User: What is the target, and where does the binder sit?

Model: The target is a YCII-related domain-containing protein, possibly just one domain of it. The site combines helix, strand and loop residues, with exposed hydrophobic side chains among charged ones.

User: The target sequence is: MYYALFYDYVPGILERRGPFRPGHLDLVRAHHERGELLMAGAWGEPVDGALFIFKADGPETIEAFVESDPYVKNGLVVAHRIRQWNVVTGGGEQ

The starting design, an 84-residue minibinder, is: SVEERIEAAMDLWIKNADRLSEEVMEKAGRLFRDAMRTARGGDPEETREAAEELREALEELAEEAAEKDPEAGEILREIAEILR

The predicted pose of the binder on its target:
């Protein structure tokens, strides 16, 4: 199943993430290498949020990512949402 | 504004991140997360209350941290002072 994880960041995330970015990128790489995190990106001008596209058997994988994320643990993410995403076009659906 | 003071306190906290233990950083992170969520709601009275709660909690954390590391205590008190 596909899931979309949405982050809303604190203002000035690019200036504030520095100490936590190495751990965040390590987490991102680990989930990507396991085939769970397919795409991750930021949005906004200035940047104020992010989208992560997961493929997993349930939301527990995404919840574990959020709980482990230094950005979340240190207050840089003021809100997050996990939405199951019913893919119509694209994706590796079998 | 009170929201700007919360942000200034966060900036000083982040500037000192490498001088604080992982445990202290985790606790402070939760405090700032809660305060920033309230400030985002936009209600001036709730934001003022959140800033005062943040200041008080940072002072408590400073006392706790100072038992192991007096410098961590001083850093946290300096951060809390921004919110006074």
């Amino acid at each position: 199943m596909y899931y979309a994880l949405f982050y809303d960041y604190v203002p000035g995330i690019l200036e504030r993430r520095g100490p936590f970015r190495p751990g965040h990128l390590d987490l991102v790489r680990a989930h990507h290498e396991r085939g769970e995190l397919l795409m991750a990106g930021a949005w906004g001008e200035p940047v104020d949020g992010a989208l992560f596209i997961f493929k997993a058997d349930g939301p527990e994988t995404i919840e574990a990512f959020v709980e482990s994320d230094p950005y979340v643990k240190n207050g840089l993410v003021v809100a997050h949402r996990i939405r199951q995403w019913n893919v119509v076009t694209g994706g590796g659906e079998q | 504004s009170v929201e700007e003071r919360i942000e200034a306190a966060m900036d000083l906290w982040i500037k000192n991140a490498d001088r604080l233990s992982e445990e202290v950083m985790e606790k402070a992170g939760r405090l700032f997360r809660d305060a920033m969520r309230t400030a985002r709601g936009g209600d001036p009275e709730e934001t003022r209350e959140a800033a005062e709660e943040l200041r008080e909690a940072l002072e408590e954390l400073a006392e706790e941290a100072a038992e192991k590391d007096p410098e961590a205590g001083e850093i946290l008190r300096e951060i809390a002072e921004i919110l006074r």

How do they meet?

Model: The binder's helix 1 lies against target R16, P19, F20 and N74, while helix 2 reaches target D8, V10, F20, G75 and V78. All structures and binding effects here are computed, not measured. Each candidate carries substitutions in the binder and is compared with the incumbent, the best design so far.

User: What does D11N do?

Model: D11N is predicted to impair binding severely. D11, on helix 1, forms a salt bridge with target R16, and the candidate has no reliable pose. Asparagine keeps the size but drops the charge, so the charge probably matters.

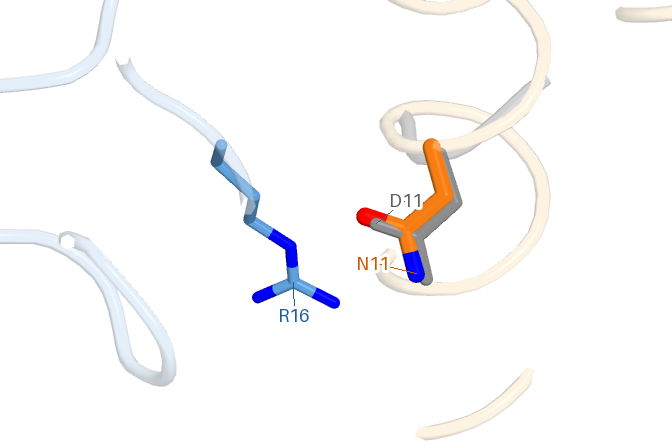
D11N near target R16, overlaid on the earlier pose, with the old side chain gray, the new one orange and target residues blue. Here and below, any dashes link polar atoms that lie close in one sampled model; the text follows the consensus of the predictions, so the two can differ.

User: And D11Y+E26S?

Model: This candidate ranks far lower, and its placement is uncertain. It gives up the acid paired with target R16, and also E26 on helix 2, which grazes target K73. The first loss echoes D11N, but the two effects cannot be separated.

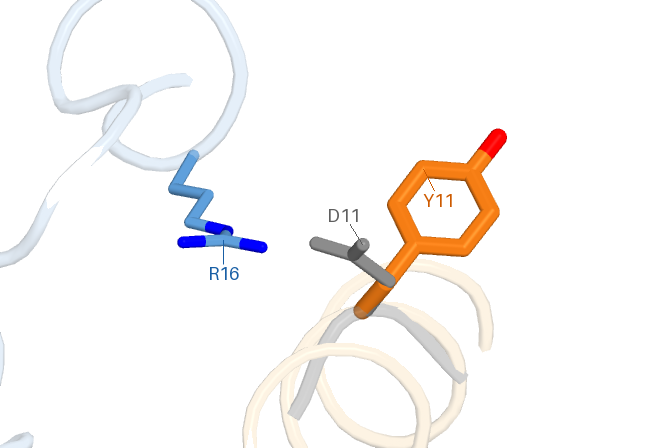
D11Y near target R16, overlaid on the earlier pose.

User: How does M10W fare?

Model: With M10W, predicted binding is much weaker. M10, on helix 1, lightly touches target V10, R16 and G75, and no clear binding mode remains. A rigid indole may not fit where flexible methionine does.

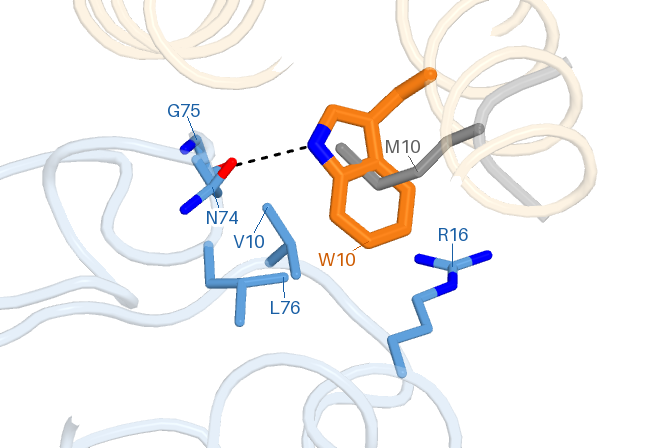
M10W with target V10, R16, N74, G75 and L76.

User: What about I14T+R37M?

Model: The pair is predicted to be very harmful. I14, on helix 1, rests against target R16 and P19, while R37, on helix 2, skims target V77 and V78. The model cannot place the candidate with confidence. Lost hydrophobic surface at 14, the lost guanidinium at 37, or both could be responsible.

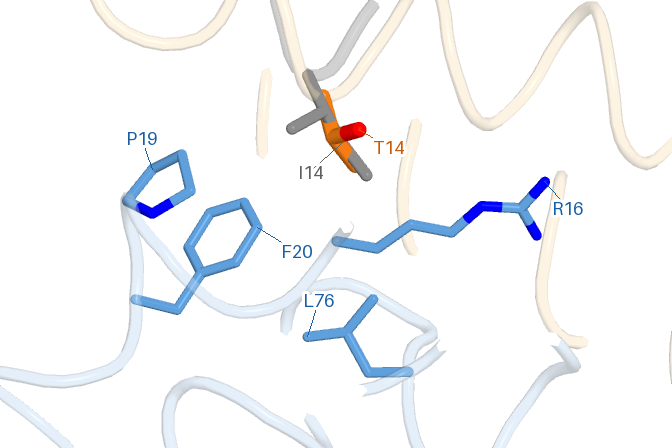
I14T with target R16, P19, F20 and L76.

User: What happens with M36G?

Model: M36G is much less likely to bind, by the model. M36, on helix 2, covers target V10, and the pose becomes unreliable without it. Glycine offers no side chain for packing and may also loosen the helix.

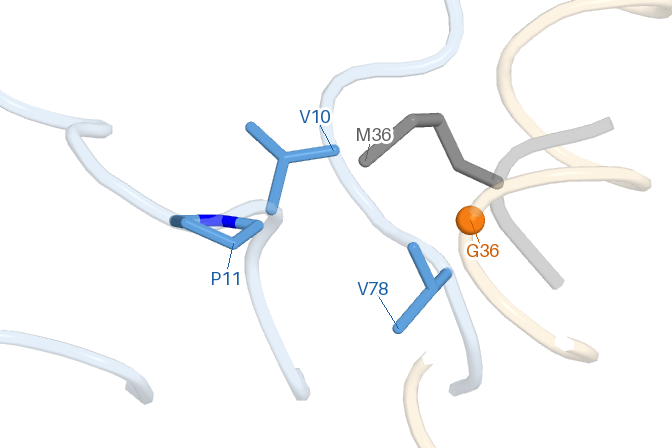
M36G with target V10, P11 and V78.

User: And G29T?

Model: G29T ranks far lower, with no settled pose. G29 is where helix 2 passes close to target K73, N74 and G75, so a branched side chain may crowd that approach.

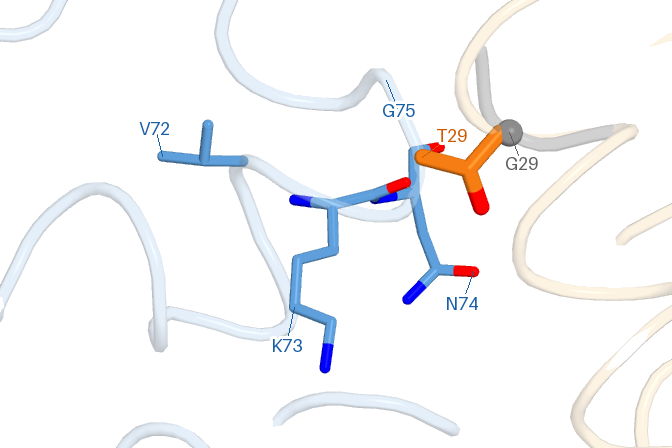
G29T near target V72, K73, N74 and G75, overlaid on the earlier pose.

User: How about E26W?

Model: Predicted binding is far weaker with E26W, and the docking is uncertain. E26 only brushes target K73, but its charge complements the lysine. Like the earlier serine, tryptophan removes that charge, which may explain the drop.

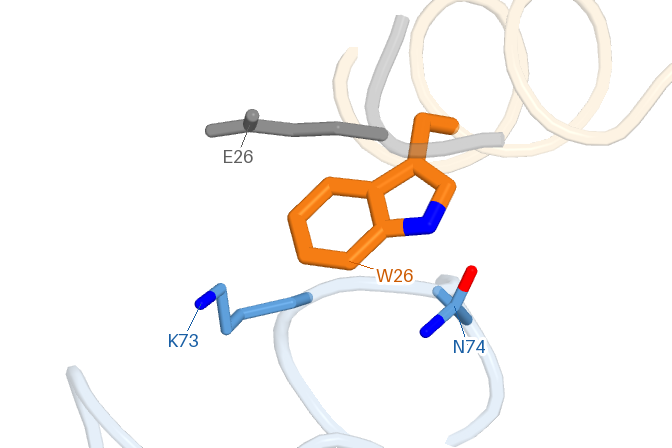
E26W with target K73 and N74.

User: What does R30A+R33Y do?

Model: It is predicted to impair binding greatly. On helix 2, R30 has a glancing contact with target K73, and R33 lies against target G75. With both long, charged side chains replaced, no dependable pose emerges, and neither substitution can be singled out.

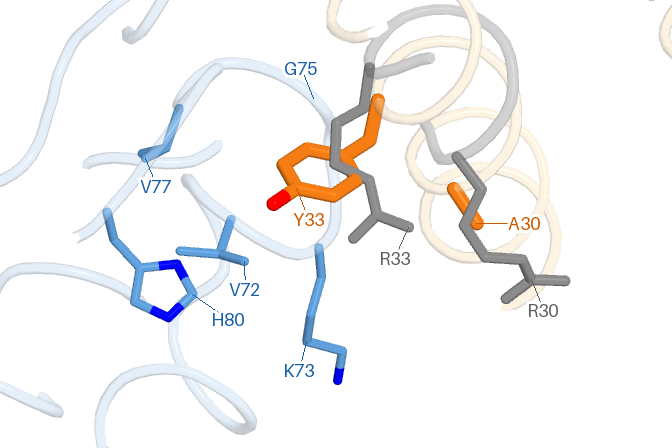
R30A+R33Y with target V72, K73, G75, V77 and H80.

User: And M25K?

Model: M25K ranks lower. M25, on helix 2, meets the ring of target F20, whereas the lysine candidate has no clear placement. A charged tip probably suits that nonpolar surface less well.

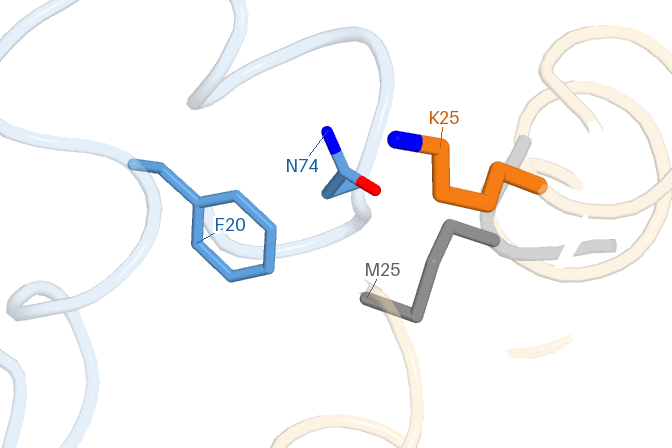
M25K with target F20 and N74.

User: What about G29A?

Model: G29A is predicted to be very harmful, and its pose is in doubt. Together with G29T, this suggests that even a methyl group is too much beside target K73, N74 and G75.

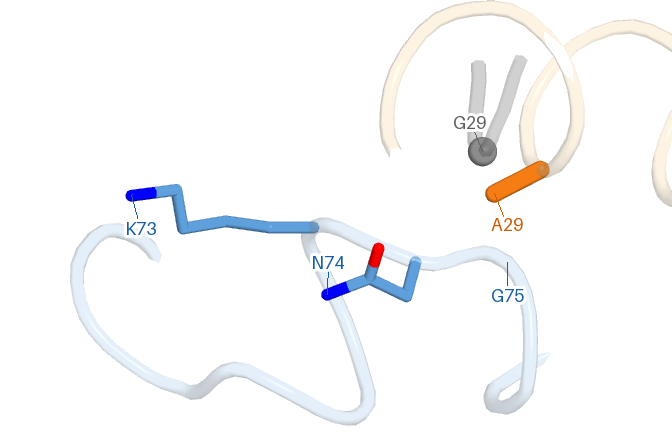
G29A with target K73, N74 and G75.

User: How does E7Q+D11G fare?

Model: It is far less likely to bind, by the model, which finds no convincing pose. E7, on helix 1, grazes target P11 and R16, and D11 pairs with that arginine. Removing both acids plausibly leaves it without a partner, though the share due to E7Q is unknown.

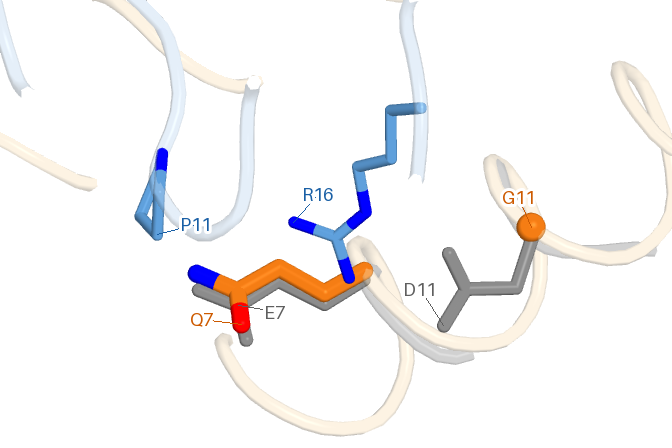
E7Q+D11G near target P11 and R16, overlaid on the earlier pose.

User: What happens with M36Y?

Model: M36Y is predicted to improve binding and becomes the incumbent. Methionine packs against target V10, while tyrosine covers both V10 and P11, probably because its flat ring suits valine and proline. Elsewhere, binder M10 settles against target R16, and binder E26 gains packing and a salt bridge with target K73.

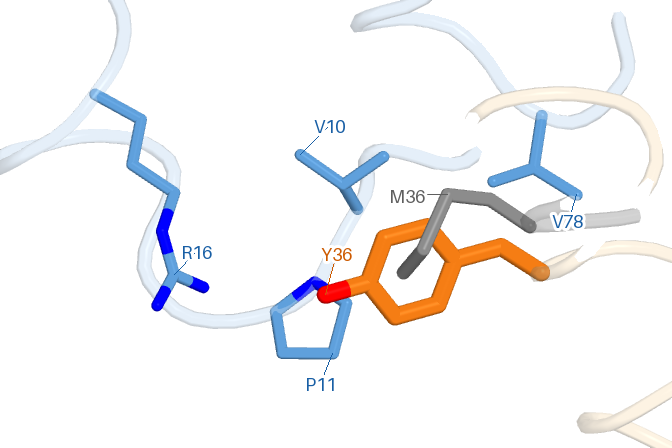
M36Y with target V10, P11, R16 and V78.

User: And R33W+Y36M?

Model: This candidate ranks far below the new incumbent and lacks a trustworthy pose. It removes the tyrosine covering target V10 and P11, and puts a bulky ring where binder R33 lies against target G75 and V78. Undoing M36Y likely costs something, and tryptophan may add to the loss.

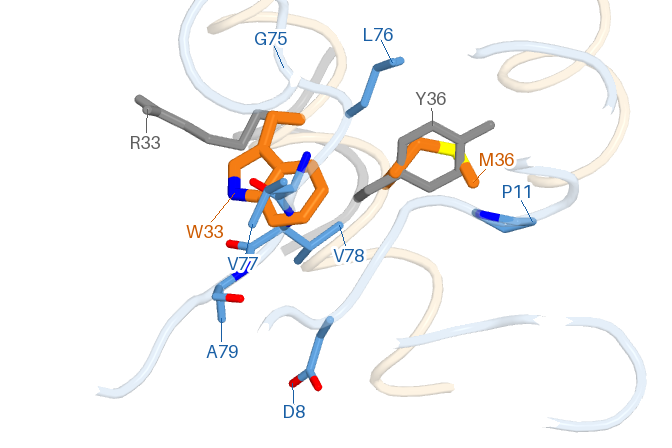
R33W+Y36M near target D8, P11, G75, V77 and V78, overlaid on the earlier pose.

User: How about E7Y?

Model: With E7Y, predicted binding is weaker. E7 packs against target R16 in the incumbent, whereas tyrosine contacts target P11 instead. Binder Y36 picks up target V78, but binder R40 loses its packing on target D8. An acid beside the arginine seems worth more than a ring on the proline.

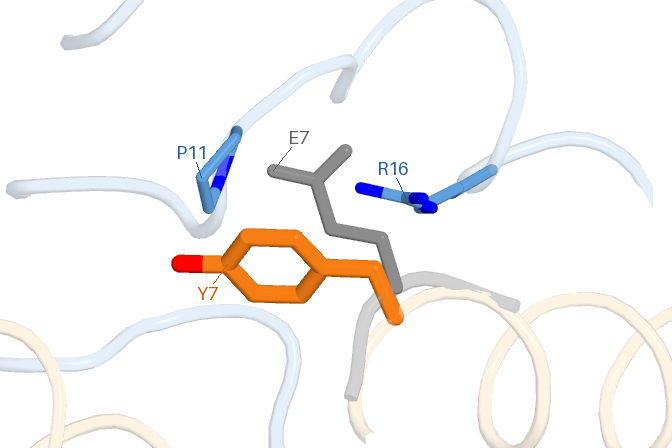
E7Y with target P11 and R16.

User: What does M10R+W13M do?

Model: The pair is predicted to impair binding sharply, leaving the pose unresolved. On helix 1, M10 sits against target V10 and R16, and W13 against target N74. A new arginine could repel target R16, but W13M may contribute too.

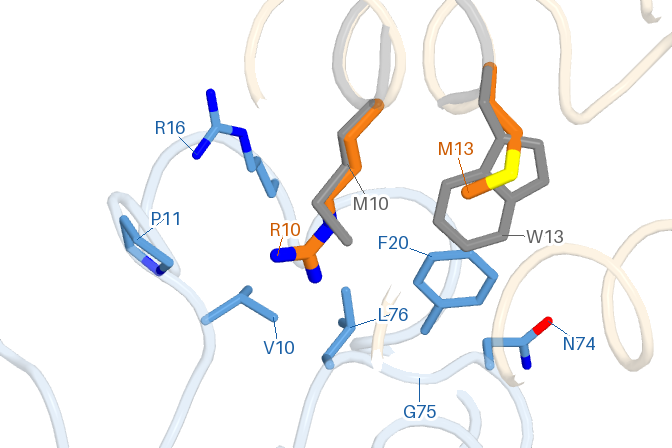
M10R+W13M near target V10, R16, F20 and N74, overlaid on the earlier pose.

User: And A39M?

Model: A39M ranks far higher and becomes the incumbent, keeping Y36. Neither alanine nor methionine at this helix 2 position makes steady contact with the target, though binder Y36 gains a hydrogen bond to target R16. Methionine might adjust the binder's own packing, but the contacts do not establish the cause.

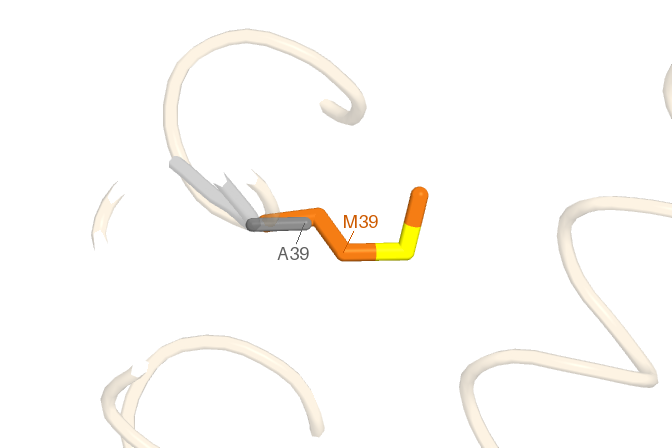
A39M, with no target residue close enough to be drawn.

User: What about R37I?

Model: R37I is much less likely to bind, by the model. In the incumbent, R37 packs against target V78 and hydrogen-bonds to its backbone. Isoleucine hardly reaches V78, and binder R40 loses its packing on target D8. The position appears to need a long hydrogen-bond donor, which the earlier methionine could not supply either.

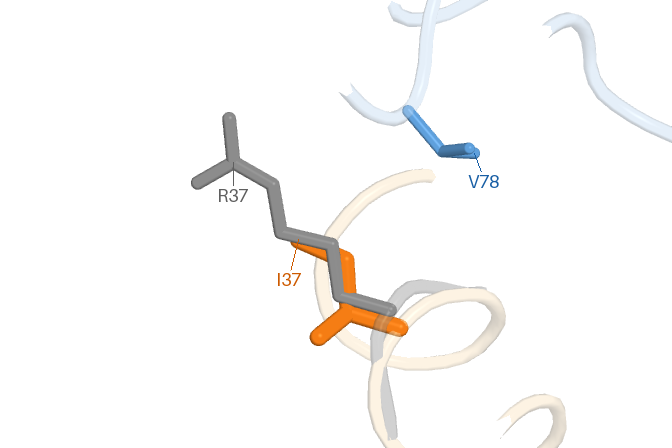
R37I with target V78.

User: How does A17M fare?

Model: Predicted binding is far weaker with A17M. A17, on helix 1, touches target P19. Methionine touches both P19 and F20, and binder Y36 gains contact with target V78. These added contacts do not explain the drop, although the extra bulk might strain a close fit.

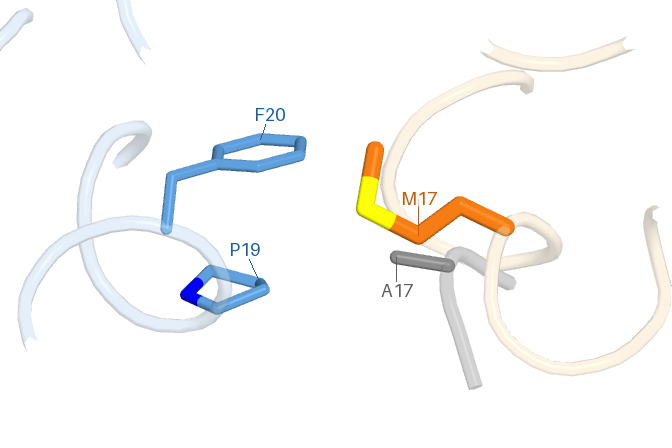
A17M with target P19 and F20.

User: And W13R+K15R?

Model: W13R+K15R is predicted to be very helpful and becomes the incumbent. On helix 1, W13 packs against target N74, whereas R13 hydrogen-bonds to that residue's backbone. Neither lysine nor arginine at 15 holds a steady target contact, and binder E22 loses a salt bridge with target K73. The new hydrogen bond is a plausible reason for the gain, but neither substitution is tested alone.

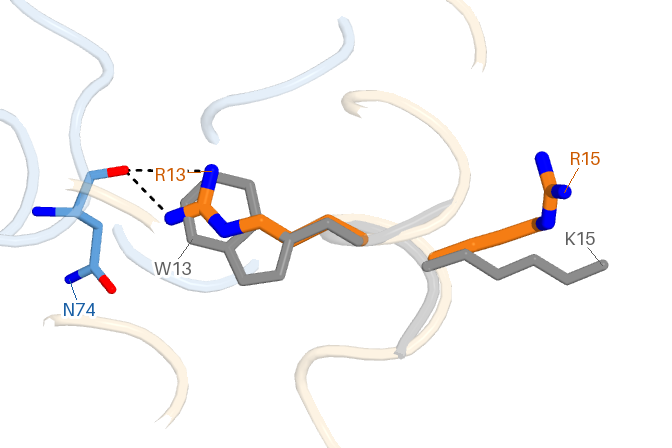
W13R+K15R with target N74.

User: Which design comes out best overall?

Model: The one carrying W13R+K15R+M36Y+A39M. It ranks far higher than the start, and its interface is predicted with confidence.

Its sequence is: SVEERIEAAMDLRIRNADRLSEEVMEKAGRLFRDAYRTMRGGDPEETREAAEELREALEELAEEAAEKDPEAGEILREIAEILR

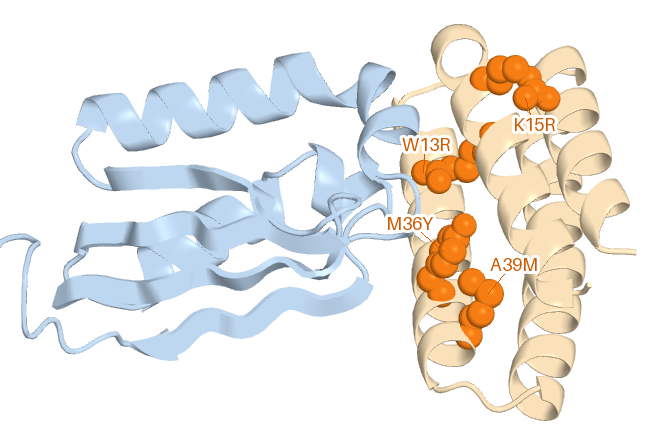
The final complex, with the target pale blue, the binder pale orange and side chains that differ from the start as orange spheres.

User: So what does this target want from a binder?

Model: The predictions favor acids facing its basic residues: binder E7 and D11 at target R16, and binder E26 at target K73. They favor hydrophobic cover from binder M10 on target V10 and R16, and from binder I14, A17 and M25 around target P19 and F20. Tyrosine at binder position 36 spans target V10 and P11 while hydrogen-bonding to R16.

Arginines supply the other polar links, with binder R13 and R37 reaching the backbone of target N74 and V78, and binder R40 pairing with target D8. Methionine is also favored at binder position 39, despite making no steady target contact.

In the binder, the predictions argue against removing the acids at 7, 11 and 26, replacing G29 with even a small side chain, adding bulk at 10 or 17, putting lysine at 25, stripping the side chain from 36, or trading R37 for a hydrophobic residue.